Refining a nanobody against a bacterial FecR domain-containing protein

A surface built largely of β-strands poses a mixed chemical problem. Nonpolar side chains invite close packing, but charges and backbone groups lie among them and need either a partner or access to water. The site considered here, on a bacterial FecR domain-containing protein, is such a surface, and the binder is a 120-residue nanobody.

Target sequence: MIGLTTTTTASAIDLRNEDSRGYTVQVTSTAMVKDVELNSMSMSIVVCVGQCSFYVPGVGKVSAEGSDVVRIKNGRIIRVPVPQVALP

Starting nanobody: QVQLQESGGGLVQPGGSLRLSCAASGSIFGILAMGWYRQDPGKGRELVALIRSSGRTYYAGSVKGRFTISRDNAKNTVYLEMSSLKPEDTAVYYCNALKATNPFDNEHFWGQGTQVTVSS

In silico complex, binder last:
């Protein structure tokens, strides 16, 4: 018998639009499905339990978790693993 | 729910400096990030700088190296130190807070804006 007490960690993923047009980003995970309206030159933060998929029709799809940054630039969507170095 | 009080805008000569402040009050639990957007006449609003509650920062390329965002946690206040100001920095600057409203959603809250004008 394994008694496992786990704390599911919600990740707050940066979702950044560096293009001068807006996008609707379809975000899915095991816990949610939603659309995020991401205006030109703007950023949002998406709270994910575990991994989320970020899909923009006609642009592409990426998965992200943890402290990842999801960036849209030049009509491309990419995941940028950007670990932040802890400072005092 | 979240009130954002901006200050520090004004008229400044090219090459000058300003410090903007934005104090958050009200229902501030769950704020994930605070920062600044700006809007030129005839253009859309654009993200200038943002600081996460973790301390991670982001700067638009046009201001990187000239602007610095910082946070005073005791006062729930963020600052934008603007230096080497150029006429193209002229805009209305809006404070923004991004707050979690439930486990999976967040909401932007906005200040009313403060004018920064860089002109000789």
């Amino acid at each position: 018998m394994i008694g496992l007490t786990t704390t599911t960690t919600a990740s707050a993923i940066d979702l950044r639009n560096e293009d001068s047009r807006g996008y609707t980003v379809q975000v899915t995970s095991t816990a949610m499905v939603k659309d995020v309206e991401l205006n030109s030159m703007s950023m949002s933060i998406v709270v994910c339990v575990g991994q989320c998929s970020f899909y923009v029709p006609g642009v592409g799809k990426v998965s992200a978790e943890g402290s990842d940054v999801v960036r849209i630039k030049n009509g491309r969507i990419i995941r940028v693993p950007v670990p932040q170095v802890a400072l005092p | 729910q979240v009130q954002l009080q901006e200050s520090g805008g004004g008229l400044v000569q090219p090459g000058g400096s300003l410090r903007l402040s934005c104090a958050a009050s009200g229902s501030i639990f769950g704020i994930l990030a605070m920062g600044w957007y700006r809007q030129d006449p005839g253009k859309g609003r654009e993200l200038v700088a943002l600081i996460r509650s973790s301390g991670r920062t982001y700067y638009a390329g046009s201001v990187k190296g000239r602007f610095t965002i910082s946070r005073d946690n005791a006062k729930n206040t963020v600052y934008l130190e603007m230096s080497s100001l150029k006429p193209e920095d002229t805009a209305v600057y809006y404070c923004n807070a991004l707050k979690a409203t439930n486990p999976f959603d967040n909401e932007h809250f906005w200040g009313q804006g403060t004018q920064v004008t860089v002109s000789s």

Residues are numbered sequentially along each chain, without an antibody numbering scheme. All structures and outcomes are computed predictions, and no binding was measured.

At the start, the nanobody's CDR2 residues Arg52 and Arg56 form salt bridges with target Asp14, and its Tyr58 lies against target Arg16. Framework residues meet the target from Met41 to Met43. In CDR3, Phe104 covers target Ala31, Met32 and Val49, while Asp105 pairs with target Lys34. Each candidate is made from, and compared with, the best design so far, called the parent sequence.

1. G55R, in CDR2, is expected to give a stronger binder. Neither the glycine nor the arginine touches the target steadily, and the binder's Phe104 actually loses its packing on target Ala31 and Val49. The contacts therefore do not explain the gain. This candidate becomes the parent sequence.

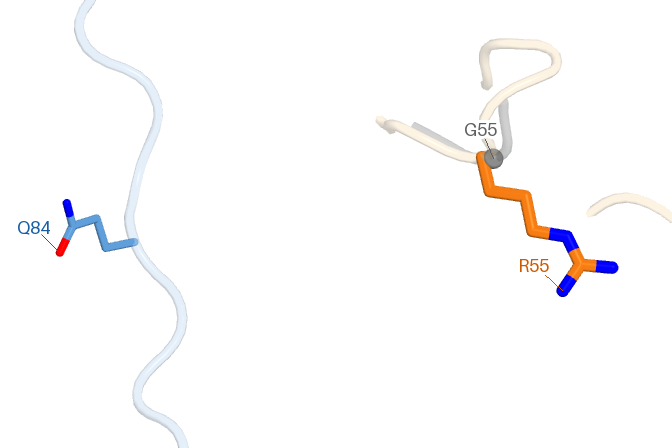
G55R near target Gln84, with the old side chain gray, the new one orange and target residues blue. The close-ups each come from a single predicted structure, whose polar contacts are dashed; the text follows the consensus of the predictions, so the two can differ.

2. With L50M and R52N in CDR2 and N106W in CDR3, the candidate is expected to be a much weaker binder. No reliable pose emerges. In the parent, Leu50 packs on target Met43, Arg52 pairs with target Asp14 and hydrogen-bonds to the Ala12 backbone, and Asn106 bonds to the target's Ile45 backbone. A short, neutral asparagine cannot replace arginine's salt bridge, though any of the substitutions could contribute. The parent sequence stays.

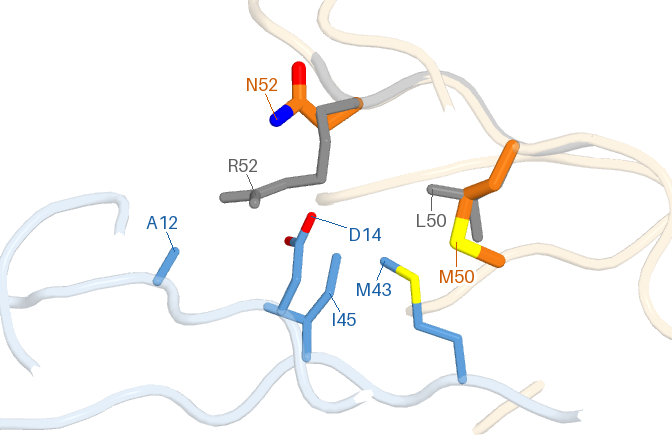
R52N and L50M laid onto the parent's pose, beside target Ala12, Asp14, Met43 and Ile45.

3. The next candidate combines R55G, Y58W and F104P, and is expected to be a stronger binder. The restored Gly55 has no steady contact. Trp58 keeps tyrosine's packing on target Arg16 and extends it to Ser42 and Met43, as suits a larger ring. Pro104 gives up a backbone hydrogen bond to target Lys34 but packs on Ala31, Met32 and Val49, and may stiffen CDR3.

The pose shifts, bringing binder Leu47 onto target Met43 and binder Leu50 onto target Ile45. Some framework contacts go, and binder Arg56 moves near the like charge of target Arg16. No single substitution can take the credit, and all three carry forward.

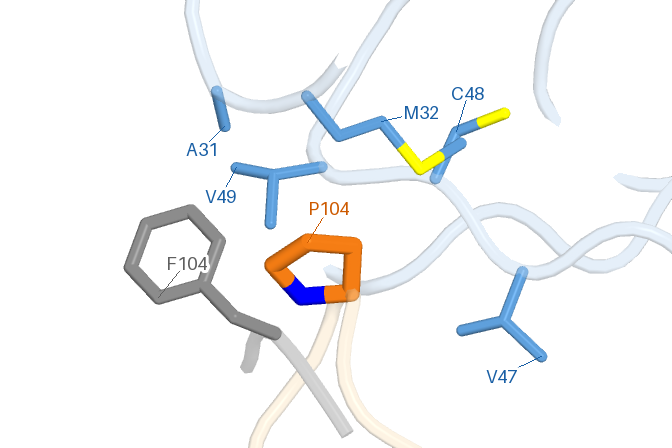
F104P with the old binder laid onto the new pose, beside target Ala31, Met32 and Val49.

4. A33F in CDR1, together with S54W and R56Y in CDR2, is expected to make a far weaker binder. The model cannot place it with confidence. The parent's Ala33 and Ser54 only graze target Ile45 and Leu87, respectively, so large rings might crowd the interface. Tyrosine also lacks the charge with which Arg56 engages target Asp14. None of these is kept.

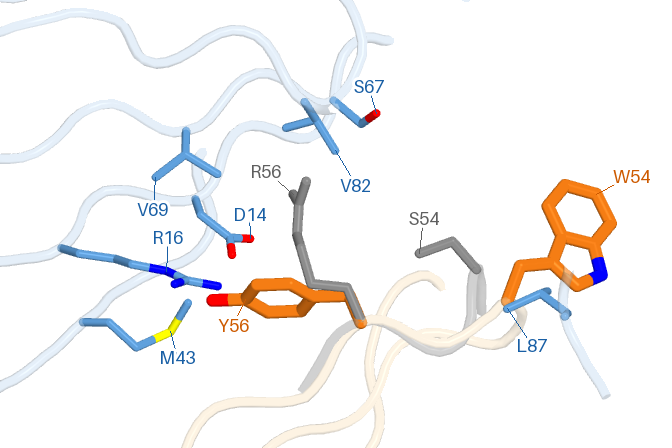
R56Y and S54W laid onto the parent's pose, with target Asp14, Arg16, Ser67 and Leu87.

5. Three neighboring CDR2 substitutions, R52I, S53V and S54N, yield what is expected to be a much weaker binder. It docks differently, with Ile52 against target Val47 and neither Val53 nor Asn54 in steady contact. Isoleucine can pack, but it cannot reproduce arginine's bonds to target Asp14 and the Ala12 backbone. That loss is a plausible cause, since the serines only brushed target Leu87. The parent sequence is retained.

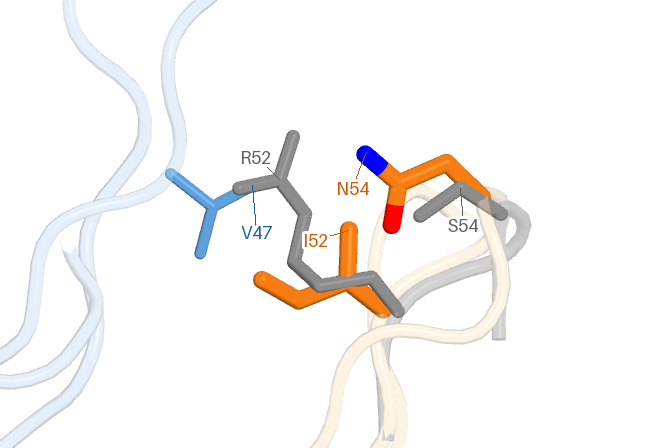
R52I and S54N near target Val47, with the old binder laid onto the new pose.

6. F29S in CDR1 accompanies two reversions, W58Y and P104F, and the candidate is expected to be a weaker binder. Position 29 has no steady contact in either form. Tyr58 packs only on target Arg16, while Phe104 regains the bond to target Lys34 but misses Val49. The pose slides back, restoring binder Tyr37's contacts and losing binder Leu50's packing on target Ile45. This supports keeping Trp58 and Pro104 as a pair, although F29S clouds the comparison.

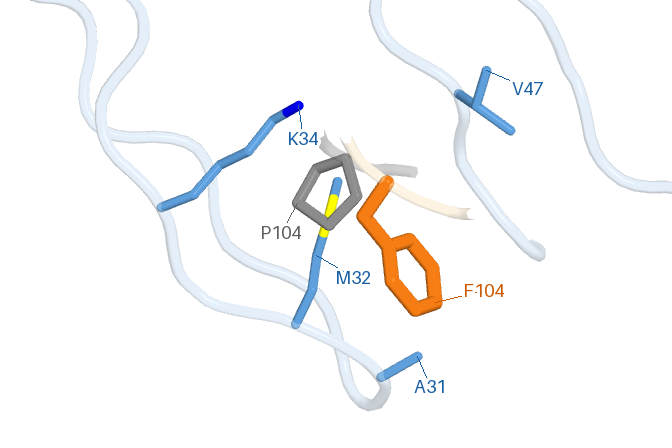
P104F with the old binder laid onto the new pose, beside target Ala31, Met32 and Lys34.

7. After S53F, W58H and P104V, a far weaker binder is expected. No dependable pose is found. Histidine offers less surface than tryptophan to target Arg16, Ser42 and Met43, valine lacks proline's backbone constraint, and phenylalanine adds bulk at the interface's edge. Their effects cannot be separated, and the parent sequence stands.

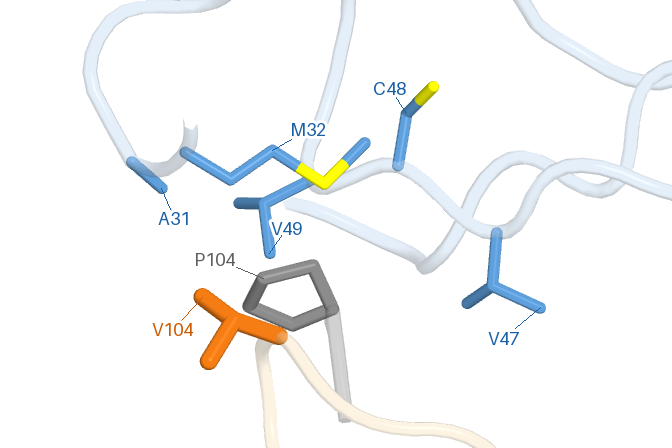
P104V laid onto the parent's pose, near target Ala31, Met32 and Val49.

8. The candidate carrying L50R, G55D and P103A is expected to be a much weaker binder. Its placement is uncertain. In the parent, Leu50 rests on target Met43 and Ile45, and Pro103 on target Ala10 and Val47. Arginine would bring a charge to the first nonpolar patch, and alanine would cover less of the second. Asp55 replaces a residue with no steady contact. All three are discarded.

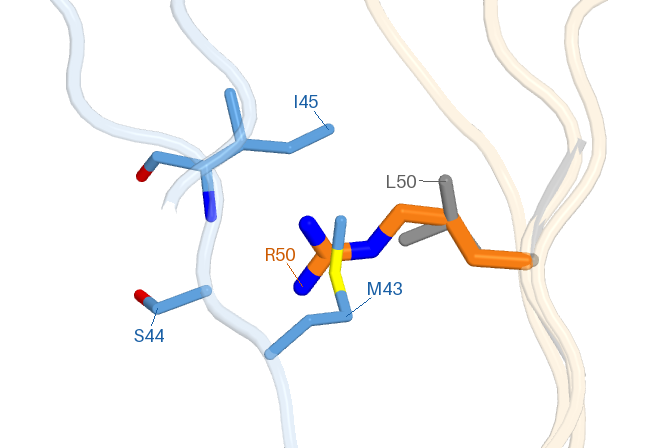
L50R laid onto the parent's pose, facing target Met43, Ser44 and Ile45.

9. W58Q alone is expected to produce a far weaker binder. The nanobody adopts another pose, in which Gln58 packs on target Val85 and hydrogen-bonds to its backbone. Tyrosine and tryptophan both lie on target Arg16 at the original site, which suggests that a broad aromatic face helps hold the binder there. Trp58 stays.

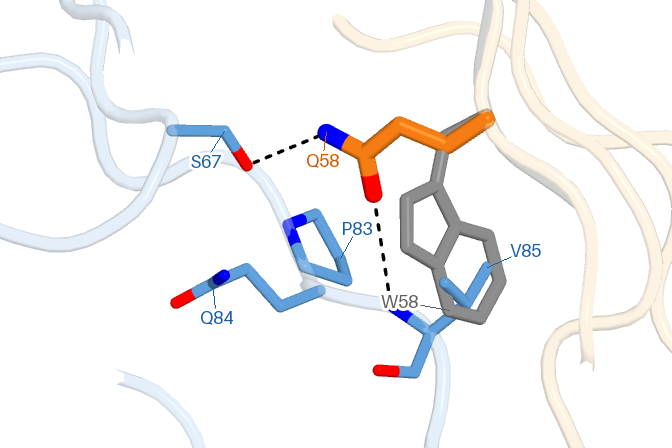
W58Q with the old binder laid onto the new pose, near target Ser67, Gln84 and Val85.

10. With N106D in CDR3, the expectation is a much weaker binder. Both side chains pack on target Val47, although the pose shifts, so the contacts say little about the cause. Because the two residues are nearly the same shape, a reasonable inference is that a negative charge is costly beside this nonpolar surface. Asn106 is kept.

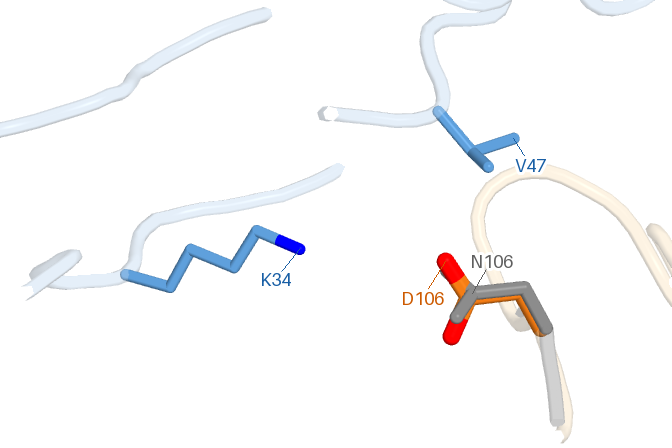
N106D beside target Val47 and Lys34.

11. T101V, P104F and D105G, all in CDR3, are expected to make a far weaker binder. The prediction settles on no convincing pose. The parent's Thr101 and Asp105 have no steady target contact, whereas its Pro104 packs on target Ala31, Met32 and Val49. Removing a proline and adding a glycine next door may leave the loop too flexible. The parent sequence is unchanged.

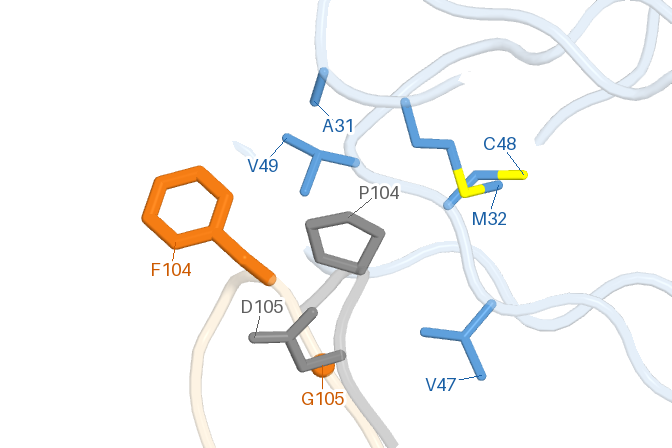
P104F and D105G laid onto the parent's pose, with target Ala31, Met32 and Val49.

12. I28T and G30N in CDR1, together with S54E in CDR2, are expected to make a much stronger binder. Positions 28 and 30 have no steady contact before or after. Glu54 grazes target Ser67 where serine grazed Leu87, and binder Arg52 loses its packing on target Ile45. These contacts do not account for the gain. More polar side chains may suit the margins or favor useful loop shapes, but that is conjecture. All three enter the parent sequence.

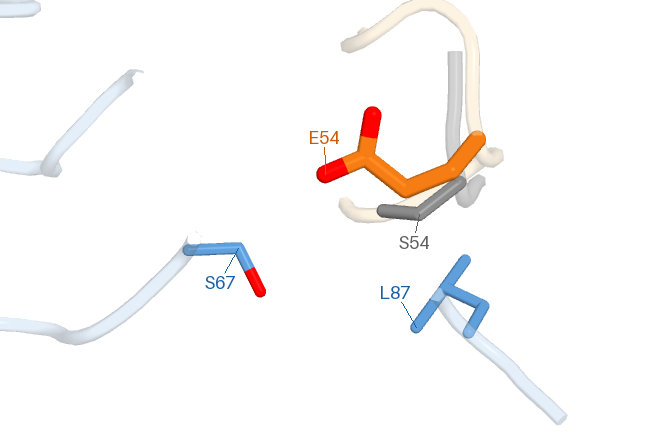
S54E near target Ser67 and Leu87.

13. Combining W58Y, P104F and D105K is expected to give a much weaker binder. No trustworthy pose results. The parent's Trp58 and Pro104, which cover target Arg16, Ser42 and Met43 and target Ala31 and Met32, respectively, are both replaced. Asp105 has no steady contact here, but it paired with target Lys34 in the starting design, so a lysine might be repelled. The candidate is set aside.

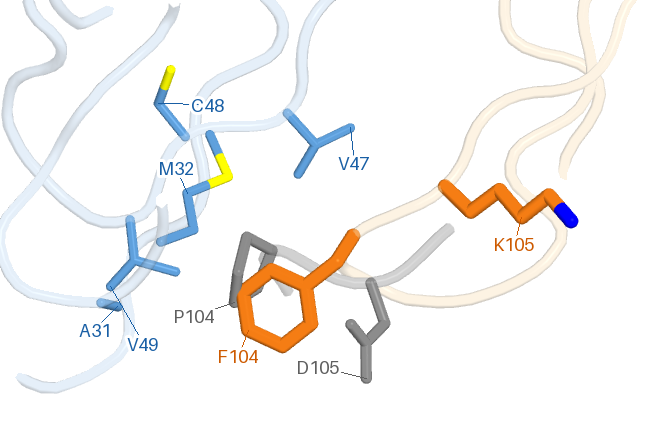
P104F and D105K near target Ala31, Met32 and Val49.

14. For R52I, R56M and P103I together, a far weaker binder is expected. The nanobody docks in another way: Ile52 meets target Val47, Met56 meets target Met32, and Ile103 leaves the proline's patch on target Ala10 and Val47 for Asp14. With both arginines gone, their salt bridges to target Asp14 vanish, which probably helps explain the rearrangement. The parent sequence remains.

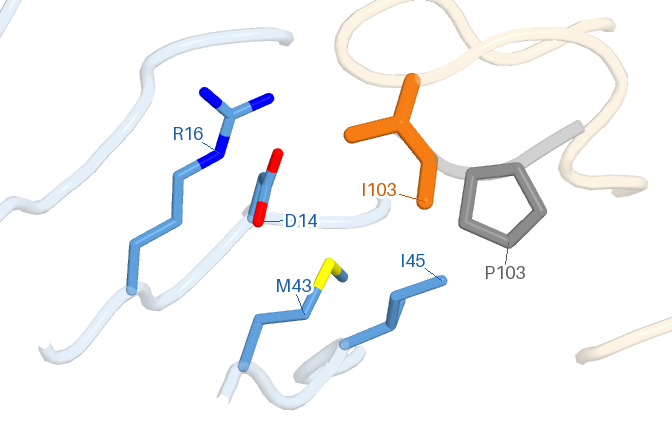
P103I with the old binder laid onto the new pose, beside target Asp14, Arg16, Met43 and Ile45.

15. G55L, R56K and P104Y give a candidate expected to be a much weaker binder. Leu55 finds no steady contact. Lys56 preserves the salt bridge to target Asp14 but loses arginine's hydrogen bond to the Ser67 backbone. Tyr104 packs on target Ala31 and Met32 and bonds through its backbone to Lys34. The pose shifts, recovering some framework packing but taking binder Leu50 off target Ile45 and binder Trp58 off target Ser42. Keeping the charge is not enough in this combination, which is dropped.

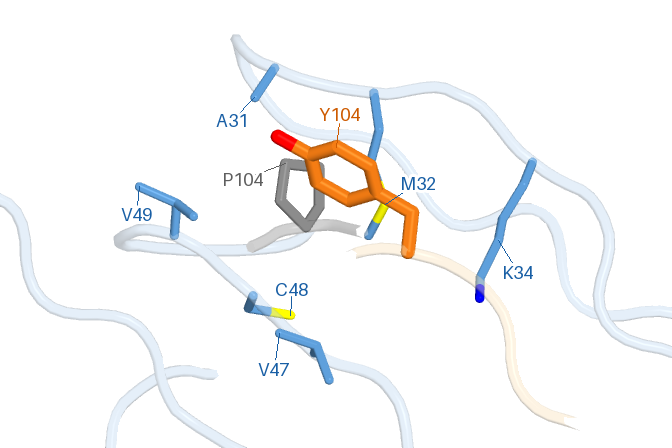
P104Y beside target Ala31, Met32 and Lys34.

16. On its own, P104D is expected to yield a weaker binder. Aspartate lies against target Cys48 and Val49 instead of Ala31 and Met32, and the binder's neighboring Pro103 loses its packing on target Ala10 and Val47. Pro104 thus seems to offer both a nonpolar surface and a loop shape that positions its neighbor. It is retained.

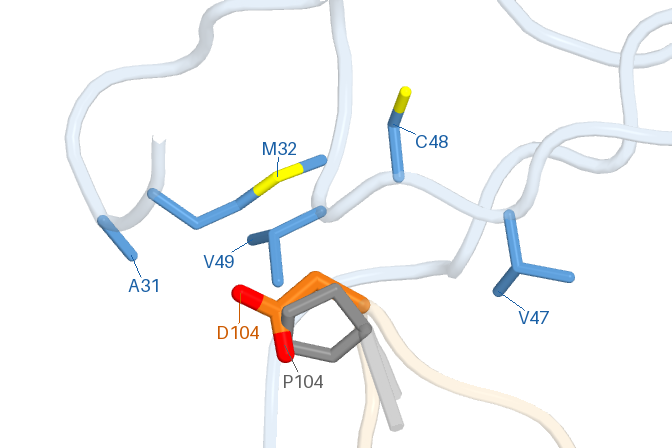
P104D among target Ala31, Met32, Cys48 and Val49.

17. L32Y in CDR1 joins L50M and R56Y in CDR2, and a far weaker binder is expected. The complex cannot be modelled confidently. The parent's Leu32 lightly touches target Ala12 and Val47, and its Leu50 packs on target Ile45, so new shapes may fit poorly. Tyr56 again removes a salt bridge to target Asp14. Nothing carries forward.

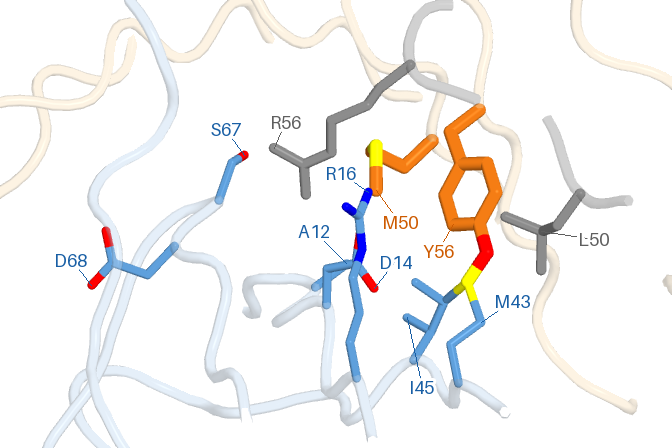
R56Y and L50M with target Asp14, Arg16, Met43, Ile45 and Ser67.

18. The substitutions L32I, L50W and R56W are expected to make a much weaker binder. Again there is no reliable pose. Isoleucine is a modest change at a marginal contact, but tryptophan may be too large for Leu50's place against target Ile45, and at position 56 it cannot form a salt bridge with target Asp14. The parent sequence is kept.

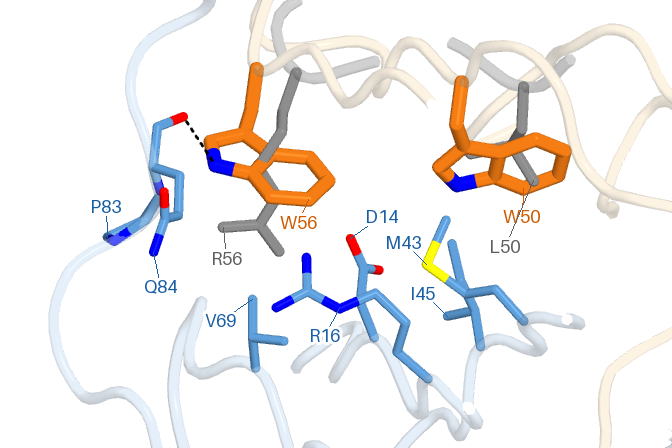
R56W and L50W near target Asp14, Arg16, Met43 and Ile45.

19. R56A, by itself, is expected to leave a far weaker binder. The model finds no secure placement. Alanine removes the close approach of like charges with target Arg16, but also the salt bridge to Asp14 and the hydrogen bond to the Ser67 backbone. This isolated change suggests that those bonds outweigh the repulsion, so Arg56 stays.

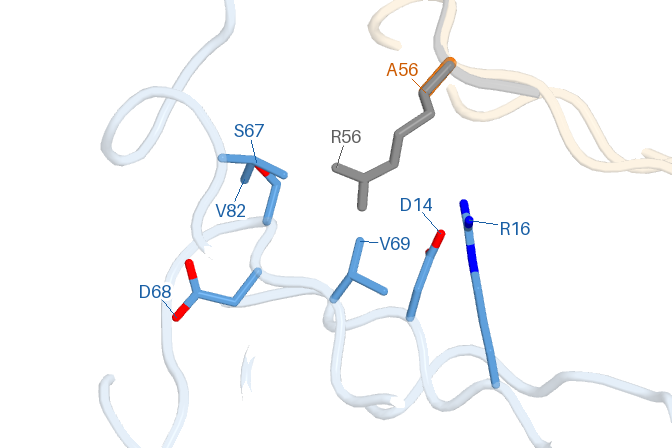
R56A laid onto the parent's pose, with target Asp14, Arg16 and Ser67.

The best design is candidate 12, which differs from the start by I28T, G30N, S54E, Y58W and F104P. Its interface is predicted with confidence, and it is expected to be a much stronger binder than the starting nanobody.

Final sequence: QVQLQESGGGLVQPGGSLRLSCAASGSTFNILAMGWYRQDPGKGRELVALIRSEGRTWYAGSVKGRFTISRDNAKNTVYLEMSSLKPEDTAVYYCNALKATNPPDNEHFWGQGTQVTVSS

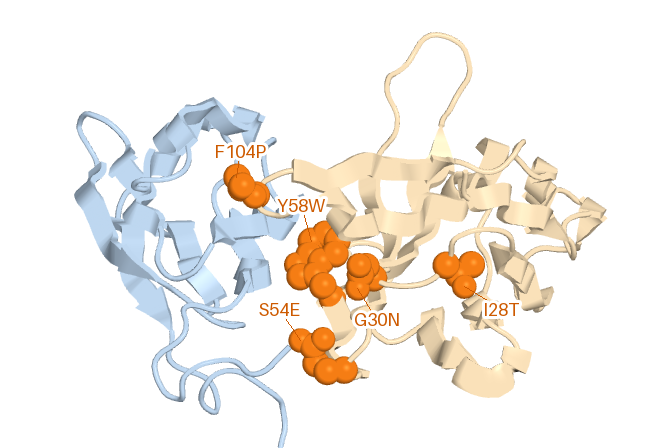
The final complex, with the target pale blue, the binder pale orange and side chains that differ from the start as orange spheres.

For this target, the predictions favor a charged anchor flanked by nonpolar packing. Binder Arg52 and Arg56 both pair with target Asp14 and reach the backbone at Ala12 and Ser67, respectively. The evidence is direct for Arg56, whereas Arg52 was only replaced alongside other residues. Binder position 58 favors a broad aromatic ring, with tryptophan spanning target Arg16, Ser42 and Met43.

The nonpolar strand surface is served by binder Leu47 on target Met43, and by binder Leu50 and Leu98 on target Ile45. In CDR3, the predictions favor compact, rigid Pro103 and Pro104 over target Ala10, Val47, Ala31 and Met32, with neutral Asn106 against target Val47. Polar Thr28, Asn30 and Glu54 are favored as a group, for reasons the contacts leave open.

The changes to avoid, on these predictions, are removing either anchoring arginine, trading the ring at position 58 for a flexible polar side chain, and placing aspartate at 104 or 106. Added bulk or charge at position 50 also looks unpromising, though it was tried only in combination.